Edits to a minibinder against a DUF2017 domain-containing protein

The target is a DUF2017 domain-containing protein from Actinomycetota.

Target sequence: MEIIKLEGGLLSINFDETEKELLNDLTQDLLVKLGNEDPQALIPRLFPDAILNEPDLDSEYRAMTAHQLENSHRKALEALNLLTSEKEISLDDLILVIKGLNIIRLELGEELDIDDDSQSPPADDSNHYRLWIVFQYLGQILSQCIEEFERNF

Starting binder sequence: MKESGLYLPVKQQVDAAEPVLPGMTDEQLADFIAHLVKQFAAIFSGVSDDMADRVFRRLRDDYRAWIERVR

The two are predicted to dock like this:
């Protein structure tokens, strides 16, 4: 991926075809999970607890916000999927790209069980190792997007 | 890692909980934000404890100010 600053506050983000396919596959997989009848069970890091140590109250608070949170995630993923094919994007579009990448990385971190205590690649499991490589790659893309955002603001 | 790389994703998650934020105590709000900061910091490289603390304090103070305005 390359990011080029253009005139008038626009950016060119250039994904190659392999990167576009990967991002489109990841966004579609996550959109399917969001459409599940219980997405909070599948991807709990995208639906975090609001009230710690009070599970009945927390359940009420999460029920009040679940639809809005799901729609926010869906909008960011759909925007990321669309923006991989755009020639020029705004800085507001870059914010949506950053949000979409963060959402994907949260889901991958869930699948890879990455937390405070886990900073290493997974045990010898070729599928988890492949996901870990993708997780690291998206971190590099995300870092480039954030750097460009901060350079322009 | 730049501070905004942690701030932006945490802010997105807190914003999605906006309808319930005014009902939180200061401690509940702080705990919620700290939890999200920890979750995102775990998936990033190069997040120092000092950076995580600055992001936490900025978000906590911003949302406390916002809650006071809407109450």
């Amino acid at each position: 991926m390359e990011i080029i600053k253009l005139e008038g506050g626009l950016l060119s983000i250039n994904f190659d075809e392999t990167e576009k396919e990967l991002l489109n596959d990841l966004t579609q997989d996550l959109l399917v999970k969001l459409g599940n009848e219980d997405p909070q069970a599948l991807i709990p890091r995208l639906f975090p607890d609001a009230i710690l140590n009070e599970p009945d109250l927390d359940s009420e608070y999460r029920a009040m916000t679940a639809h809005q949170l799901e729609n926010s995630h869906r909008k960011a993923l759909e925007a990321l999927n669309l923006l991989t094919s755009e020639k020029e994007i705004s800085l507001d579009d870059l914010i949506l790209v950053i949000k979409g990448l963060n959402i994907i990385r949260l889901e991958l971190g869930e699948e890879l069980d990455i937390d405070d205590d886990s900073q290493s690649p997974p045990a010898d499991d070729s599928n988890h190792y492949r996901l870990w490589i993708v997780f690291q790659y998206l971190g590099q893309i995300l870092s480039q997007c954030i750097e460009e955002f901060e350079r322009n603001f | 890692m730049k501070e905004s790389g942690l701030y932006l994703p945490v802010k997105q998650q807190v914003d999605a909980a906006e309808p319930v934020l005014p009902g939180m105590t200061d401690e509940q709000l702080a705990d919620f934000i700290a939890h999200l900061v920890k979750q995102f910091a775990a998936i990033f490289s190069g997040v120092s404890d000092d950076m995580a603390d600055r992001v936490f304090r900025r978000l906590r103070d911003d949302y406390r100010a916002w809650i006071e305005r809407v109450r």

Every structure and outcome here is a computational prediction, with no experiment to confirm it.

1. Problem: If we change proline 9 to leucine, should we expect the binder to improve? Solution: Yes, improvement is expected. In the binder's first helix, Pro9 rests against target Asn102, while Leu9 also reaches target Leu142 and Ile146. Leucine probably suits this nonpolar patch, and it fits a helix better than proline. This design becomes the running best.

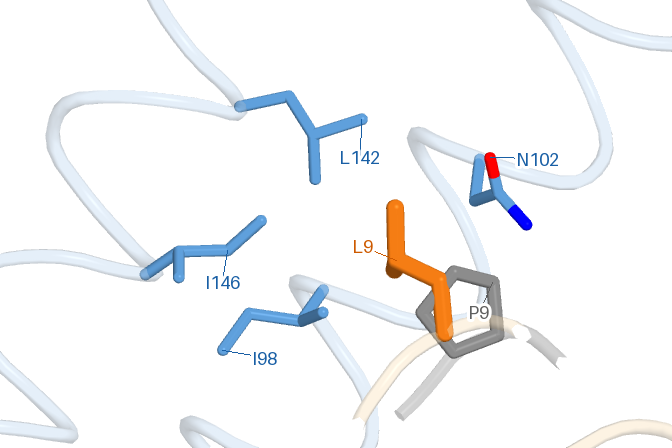
Proline 9 to leucine, with the old side chain gray, the new one orange, and target Ile98, Asn102, Leu142 and Ile146 blue. Only one of the repeated predictions is pictured each time, with dashes for its possible hydrogen bonds; a bond that most other predictions lack is treated as absent in the text.

2. Problem: Would alanine 42 to lysine be a step backward? Solution: No, the prediction is more like standing still. Either residue, in the binder's second helix, lies against target Asp115 and Asp116. Lysine forms no salt bridge with them, which may be why its charge adds little. Ala42 stays.

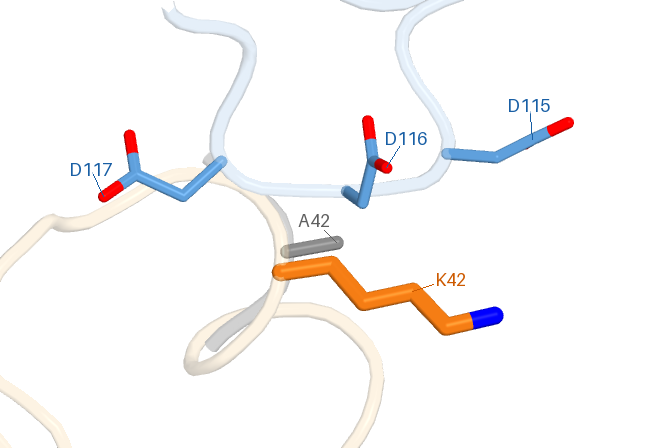
Alanine 42 to lysine, beside target Asp115, Asp116 and Asp117.

3. Problem: What is the binding consequence of serine 4 to alanine with glutamine 13 to arginine? Solution: Predicted binding is greatly reduced. In the first helix, binder Ser4 hydrogen-bonds to target Glu150, and Gln13 grazes target Leu46, Pro48, Leu69 and His73. The edited binder cannot be placed reliably on the target, so contacts cannot explain the loss. Neither edit is kept.

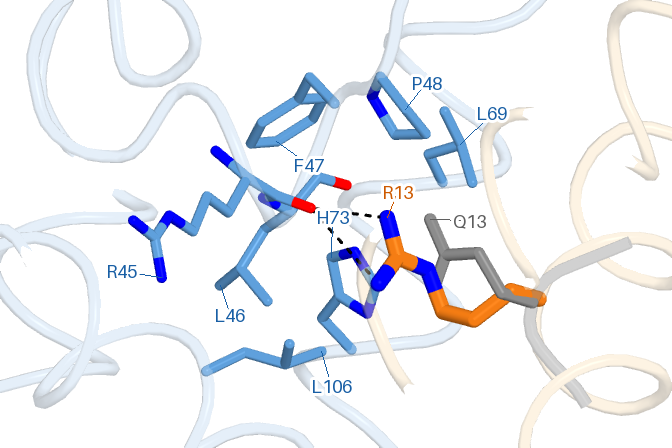
Glutamine 13 to arginine, among target Leu46, Pro48, Leu69 and His73.

4. Problem: Does alanine 16 to aspartate improve, impair or maintain binding? Solution: It is predicted to improve binding greatly. Asp16, in the first helix, keeps alanine's contact with target Leu69 and adds a salt bridge to target Lys99, a hydrogen bond to Ser72 and, through its own backbone, another to Gln68. The carboxylate appears to satisfy polar partners that a methyl group leaves unused. It joins Leu9 in the running best.

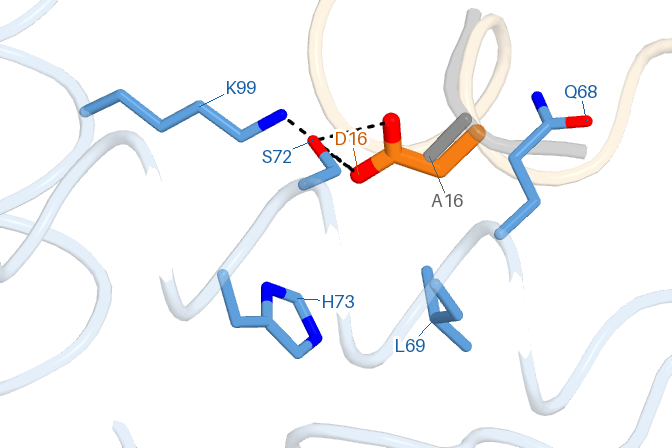
Alanine 16 to aspartate, with target Gln68, Leu69, Ser72 and Lys99.

5. Problem: In which direction does phenylalanine 44 to valine push binding? Solution: Steeply downward, by prediction. From the loop after the second helix, Phe44 leans on target Leu142, whereas Val44 only brushes target Arg105. Binder Leu9, Gln12 and Met24 also lose contacts with target Ile146, Ile95 and Ala50, respectively. Valine may be too short to anchor this loop, and Phe44 stays.

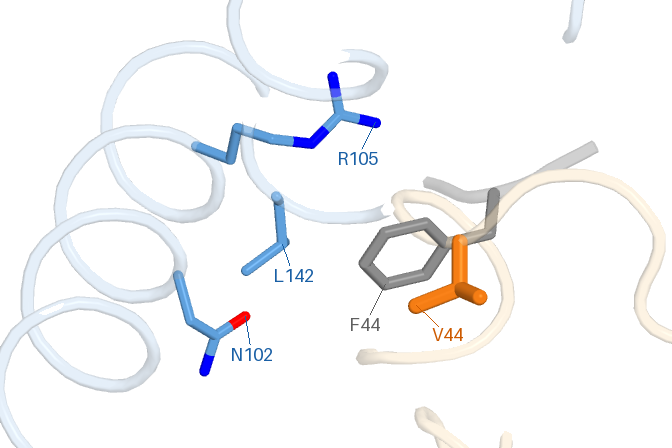
Phenylalanine 44 to valine, near target Asn102, Arg105 and Leu142.

6. Problem: If we change alanine 17 to tyrosine and glycine 23 to valine, should the binder improve? Solution: No, expect no meaningful change. In the first helix, Ala17 hardly reaches target Thr65, while Tyr17 meets target Pro48, Ala50 and Leu69 and hydrogen-bonds to the Pro48 backbone. Val23 keeps glycine's backbone bond to target Tyr61 and also presses against that residue. These gains may be offset as binder Met24 leaves Tyr61 and binder Asp31 leaves target Leu52. The running best stands.

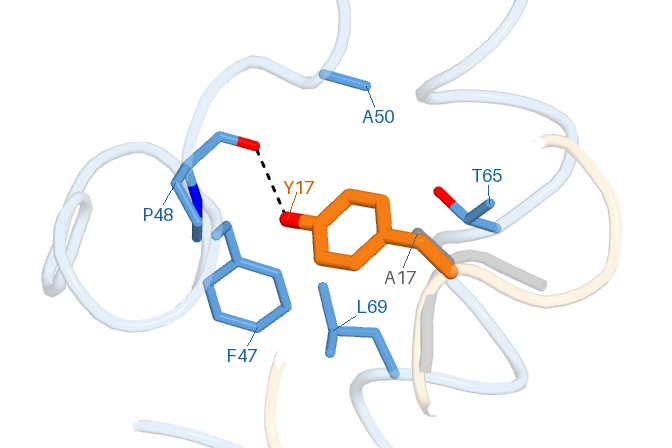
Alanine 17 to tyrosine, with target Pro48, Ala50, Thr65 and Leu69.

7. Problem: Would serine 4 to tyrosine be a step backward? Solution: No, modelled binding stays about level. Tyr4 gives up serine's hydrogen bond to target Glu150 and lies along target Phe149 and Glu150 instead. The ring's broader surface plausibly makes up for the lost bond. Ser4 stays.

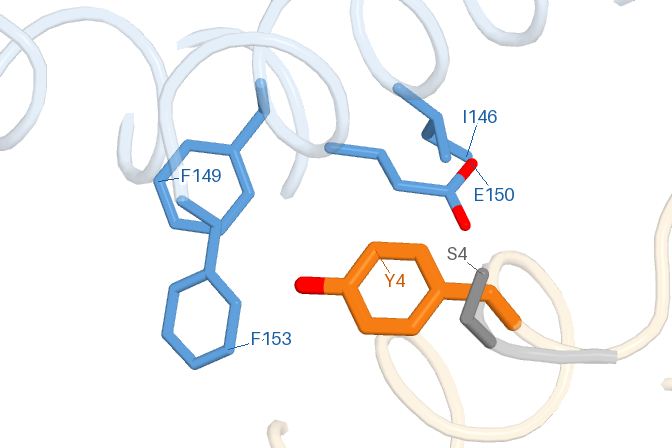
Serine 4 to tyrosine, beside target Ile146, Phe149, Glu150 and Phe153.

8. Problem: With Asp16 now in the binder, what follows from serine 4 to alanine with glutamine 13 to arginine? Solution: Predicted binding is again greatly reduced. Ala4 touches target Glu150 without serine's hydrogen bond. Arg13 goes beyond glutamine's glancing contacts, meeting target Pro48 and hydrogen-bonding to the backbone of target Arg45 and Leu46. Housing a bulky charged group here may cost more than those bonds repay, but the edits' effects cannot be separated. Both are dropped.

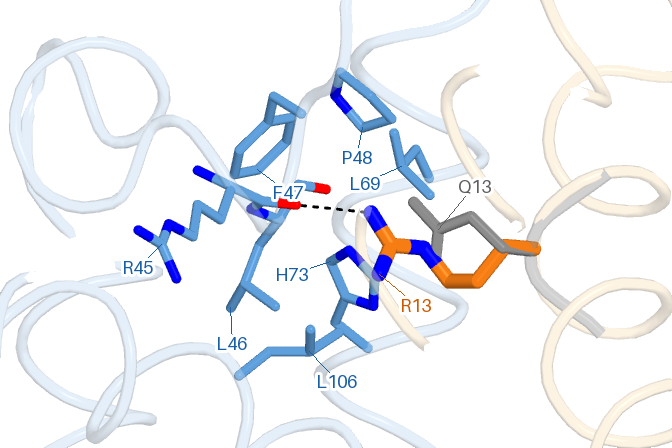
Glutamine 13 to arginine, with target Arg45, Leu46 and Pro48.

9. Problem: Does alanine 17 to leucine improve, impair or maintain binding? Solution: It is expected to maintain it. Leu17 exchanges a faint contact with target Thr65 for a firmer one with target Leu69. Binder Gln13 gains a bond to the target's Arg45 backbone and binder Phe32 reaches target Pro48, while binder Asp31 loses target Leu52. Nonpolar bulk here seems to bring little net benefit, and the edit is not kept.

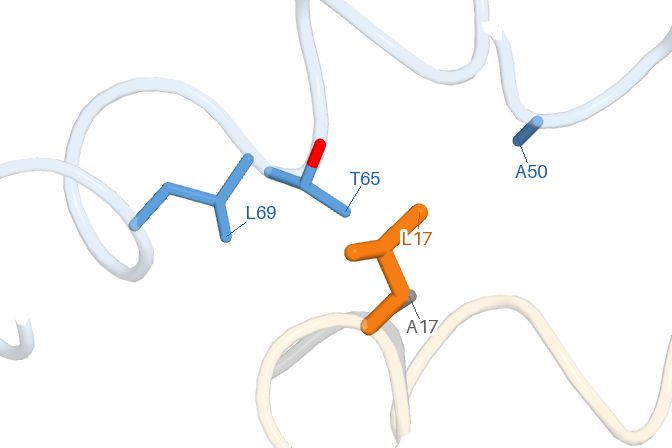
Alanine 17 to leucine, near target Ala50, Thr65 and Leu69.

10. Problem: In which direction does glycine 5 to alanine push binding? Solution: The prediction points downward. In the first helix, the Gly5 backbone hydrogen-bonds to target Glu150; Ala5 loses that bond and touches target Ile146. Binder Lys2 gains a salt bridge to Glu150, but binder Leu8 parts from target Ile98. Even a methyl group may unseat the helix where it runs so close to the target. Gly5 stays.

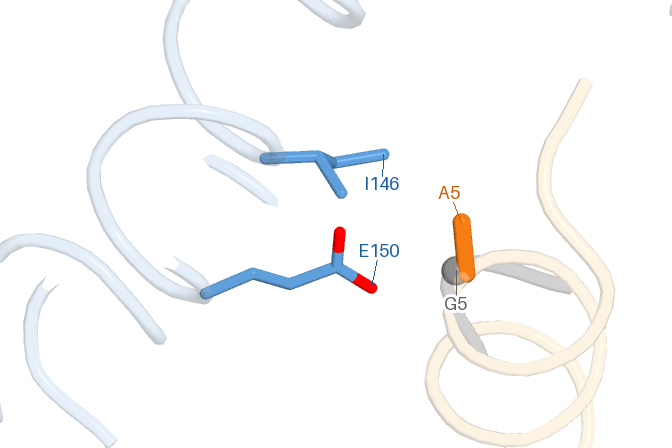
Glycine 5 to alanine, beside target Ile146 and Glu150.

11. Problem: If we change histidine 35 to tyrosine, should the binder improve? Solution: No, expect a decline. Either ring, on the second helix, sits against target Leu52. Binder Asp31 loses its own contact with Leu52, but that also happens in designs that hold level, so the contacts leave this decline unexplained. His35 stays.

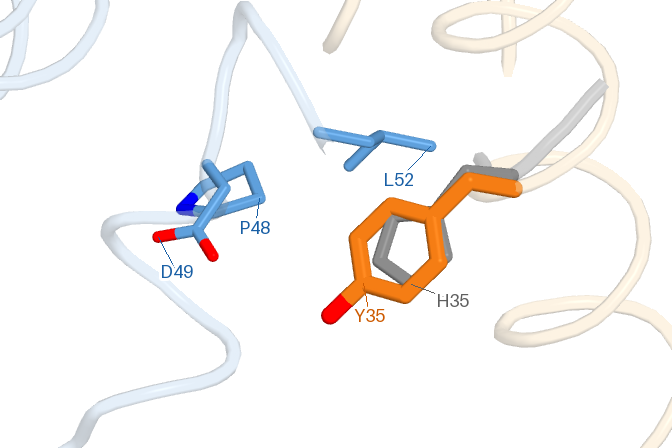
Histidine 35 to tyrosine, with target Pro48, Asp49 and Leu52.

12. Problem: Would isoleucine 43 to leucine with phenylalanine 44 to isoleucine be a step backward? Solution: Yes, predicted binding worsens sharply. At the end of the second helix, Leu43 keeps its backbone bond to target Arg105 and its contacts with target Leu106 and Phe135, while its packing shifts from Arg105 to target Ile114. Ile44 loses target Leu142 and finds no stable partner. The resemblance to valine casts suspicion on position 44, though Leu43 may contribute. Neither edit is kept.

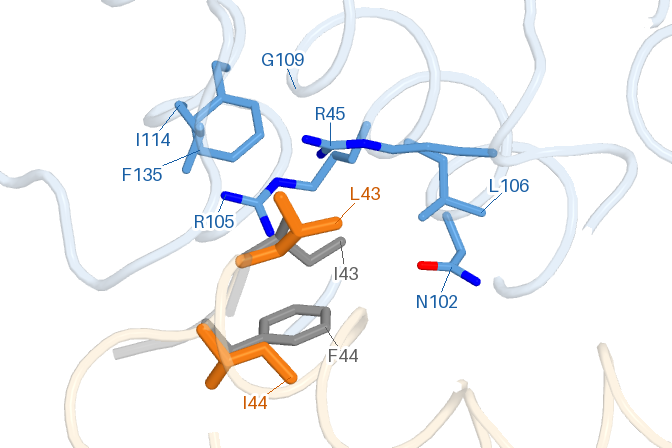
Isoleucine 43 to leucine and phenylalanine 44 to isoleucine, among target Arg105, Leu106, Ile114 and Phe135.

13. Problem: What is the binding consequence of serine 4 to asparagine with glycine 23 to threonine? Solution: Reduced binding is predicted. Asn4 touches target Glu150 but lacks serine's hydrogen bond. Thr23 keeps the backbone bond to target Tyr61 and adds a side-chain bond to it. The gain may fail to cover the loss, although neither edit is tested alone. The running best stands.

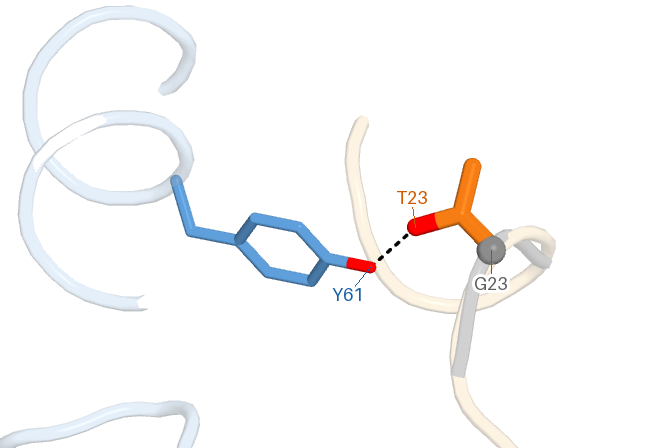
Glycine 23 to threonine, beside target Tyr61.

14. Problem: Does methionine 24 to leucine improve, impair or maintain binding? Solution: It is expected to impair it. From the loop between the helices, Met24 spans target Ala50, Ile51 and Tyr61, whereas Leu24 holds only Ile51. A long, flexible chain probably bridges this surface better than a branched one, and new contacts by binder Gln13 and Phe40 do not compensate. Met24 stays.

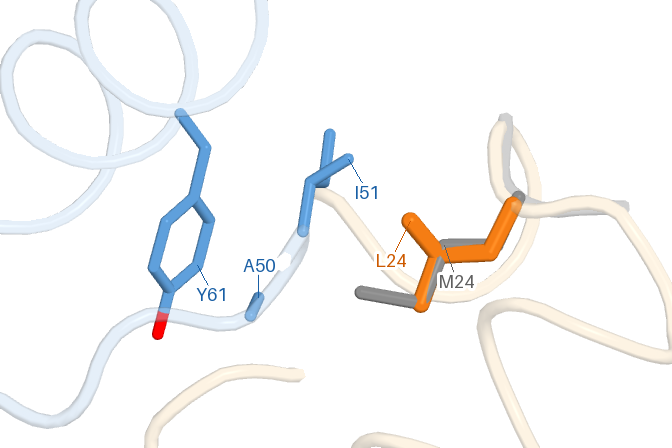
Methionine 24 to leucine, with target Ala50, Ile51 and Tyr61.

15. Problem: In which direction do alanine 17 to tyrosine and phenylalanine 44 to glutamine push binding? Solution: Upward, by prediction. Where Ala17 only skims target Thr65, Tyr17 settles against target Ala50, Thr65 and Leu69 and hydrogen-bonds to the Pro48 backbone. Gln44 trades the ring's contact with target Leu142 for a hydrogen bond to target Asn102, suggesting that a polar anchor can also serve this loop. Neither edit is isolated, so the credit goes to the pair, and both enter the running best.

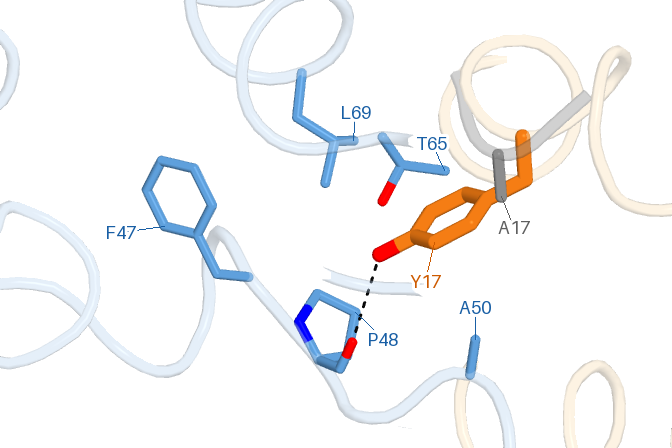
Alanine 17 to tyrosine, among target Pro48, Ala50, Thr65 and Leu69.

16. Problem: If we change glutamine 13 to proline, should the binder improve? Solution: No, expect a decline. Gln13 lightly touches target Leu46, Pro48, Leu69 and His73, while Pro13 has no lasting contact, and binder Gln44 loses its bond to target Asn102. Proline lacks the backbone hydrogen a helix relies on, so it may distort the first helix. Gln13 stays.

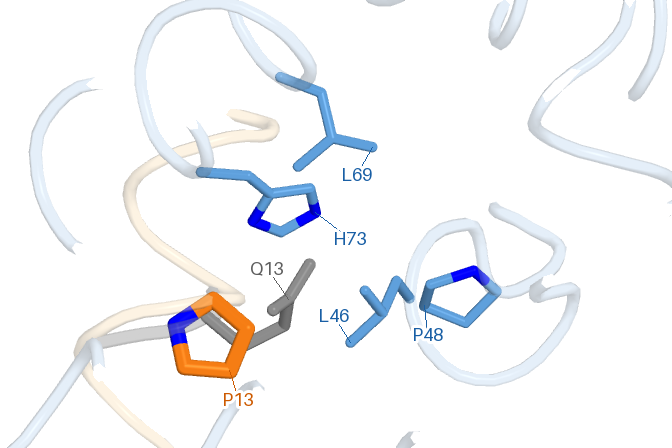
Glutamine 13 to proline, near target Leu46, Pro48, Leu69 and His73.

17. Problem: Would phenylalanine 32 to lysine be a step backward? Solution: Yes, modelled binding worsens. Phe32, on the second helix, covers Asp49 and Ala50 in a target loop. Lys32 hydrogen-bonds to their backbone but rests only against Ala50, which binder Met24 no longer reaches. Bonds that compete with water may be a poor exchange for the ring's flat surface. Phe32 stays.

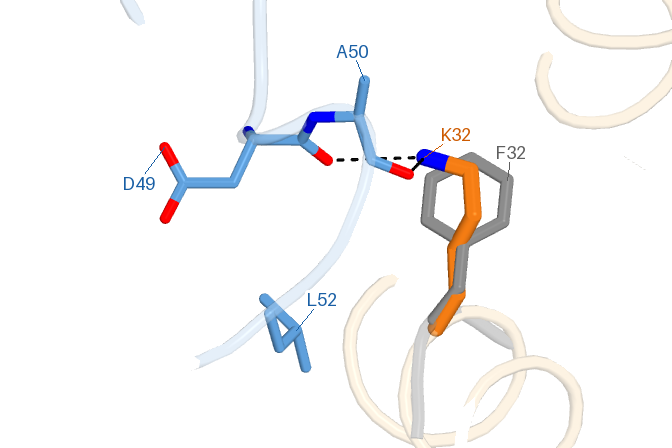
Phenylalanine 32 to lysine, with target Asp49, Ala50 and Leu52.

18. Problem: What is the binding consequence of tyrosine 17 to phenylalanine? Solution: Predicted binding is essentially unaltered. Phe17 loses the hydrogen bond to the target's Pro48 backbone and the contact with target Thr65, yet nestles against target Pro48, Ala50 and Leu69. The hydroxyl therefore seems dispensable. Tyr17 stays.

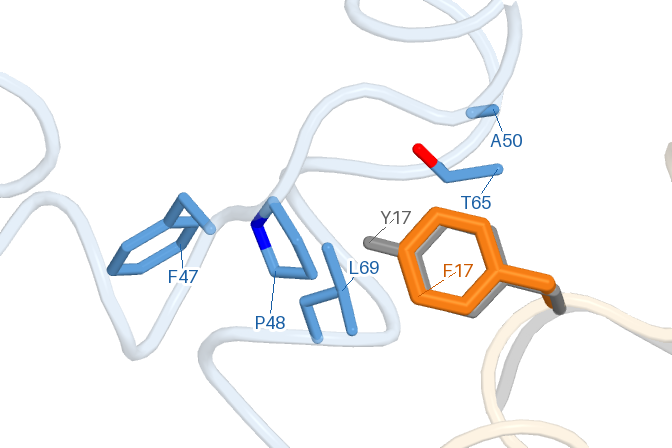
Tyrosine 17 to phenylalanine, beside target Pro48, Ala50, Thr65 and Leu69.

19. Problem: Does glutamine 12 to leucine improve, impair or maintain binding? Solution: It is expected to maintain it. Gln12, in the first helix, hydrogen-bonds to the backbone of target Ile95 and lies against target Lys99. Leu12 replaces these with nonpolar contact to Ile95, apparently an even trade. Gln12 stays.

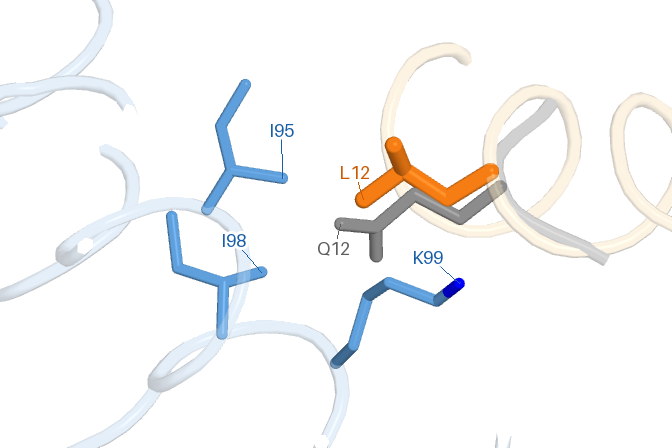
Glutamine 12 to leucine, near target Ile95, Ile98 and Lys99.

Design 15 ranks best in the series. It carries Leu9, Asp16, Tyr17 and Gln44, has a confidently modelled interface, and is predicted to bind far better than the start.

Final binder sequence: MKESGLYLLVKQQVDDYEPVLPGMTDEQLADFIAHLVKQFAAIQSGVSDDMADRVFRRLRDDYRAWIERVR

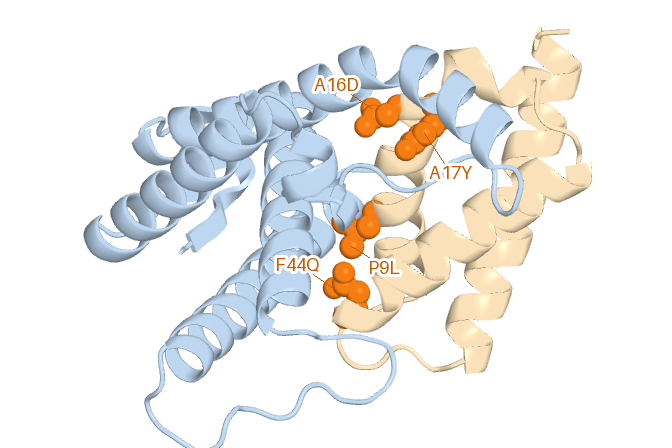
The whole final complex, with the target pale blue, the binder pale orange, and side chains that differ from the start as orange spheres.

What, then, does this target want from a binder? Along the first helix, the predictions favor aspartate at 16, facing target Lys99 and Ser72, and a nonpolar side chain such as leucine at 9, reaching target Leu142 and Ile146. Against the target loop from Asp49 to Leu52, they favor keeping binder Met24, Phe32 and His35. Binder position 44 appears to need enough reach to find a partner: phenylalanine against target Leu142, or glutamine bonded to target Asn102, the latter tested only alongside an aromatic residue at 17. The binder tolerates Tyr4, Leu12 or Lys42 without gaining from them.

The predictions argue against valine, and probably isoleucine, at binder position 44, against replacing Gly5 even with alanine, and against Pro13, Leu24, Lys32 and Tyr35. They also disfavor the pairs Ala4 with Arg13 and Asn4 with Thr23, even though each pair brings new hydrogen bonding to the target.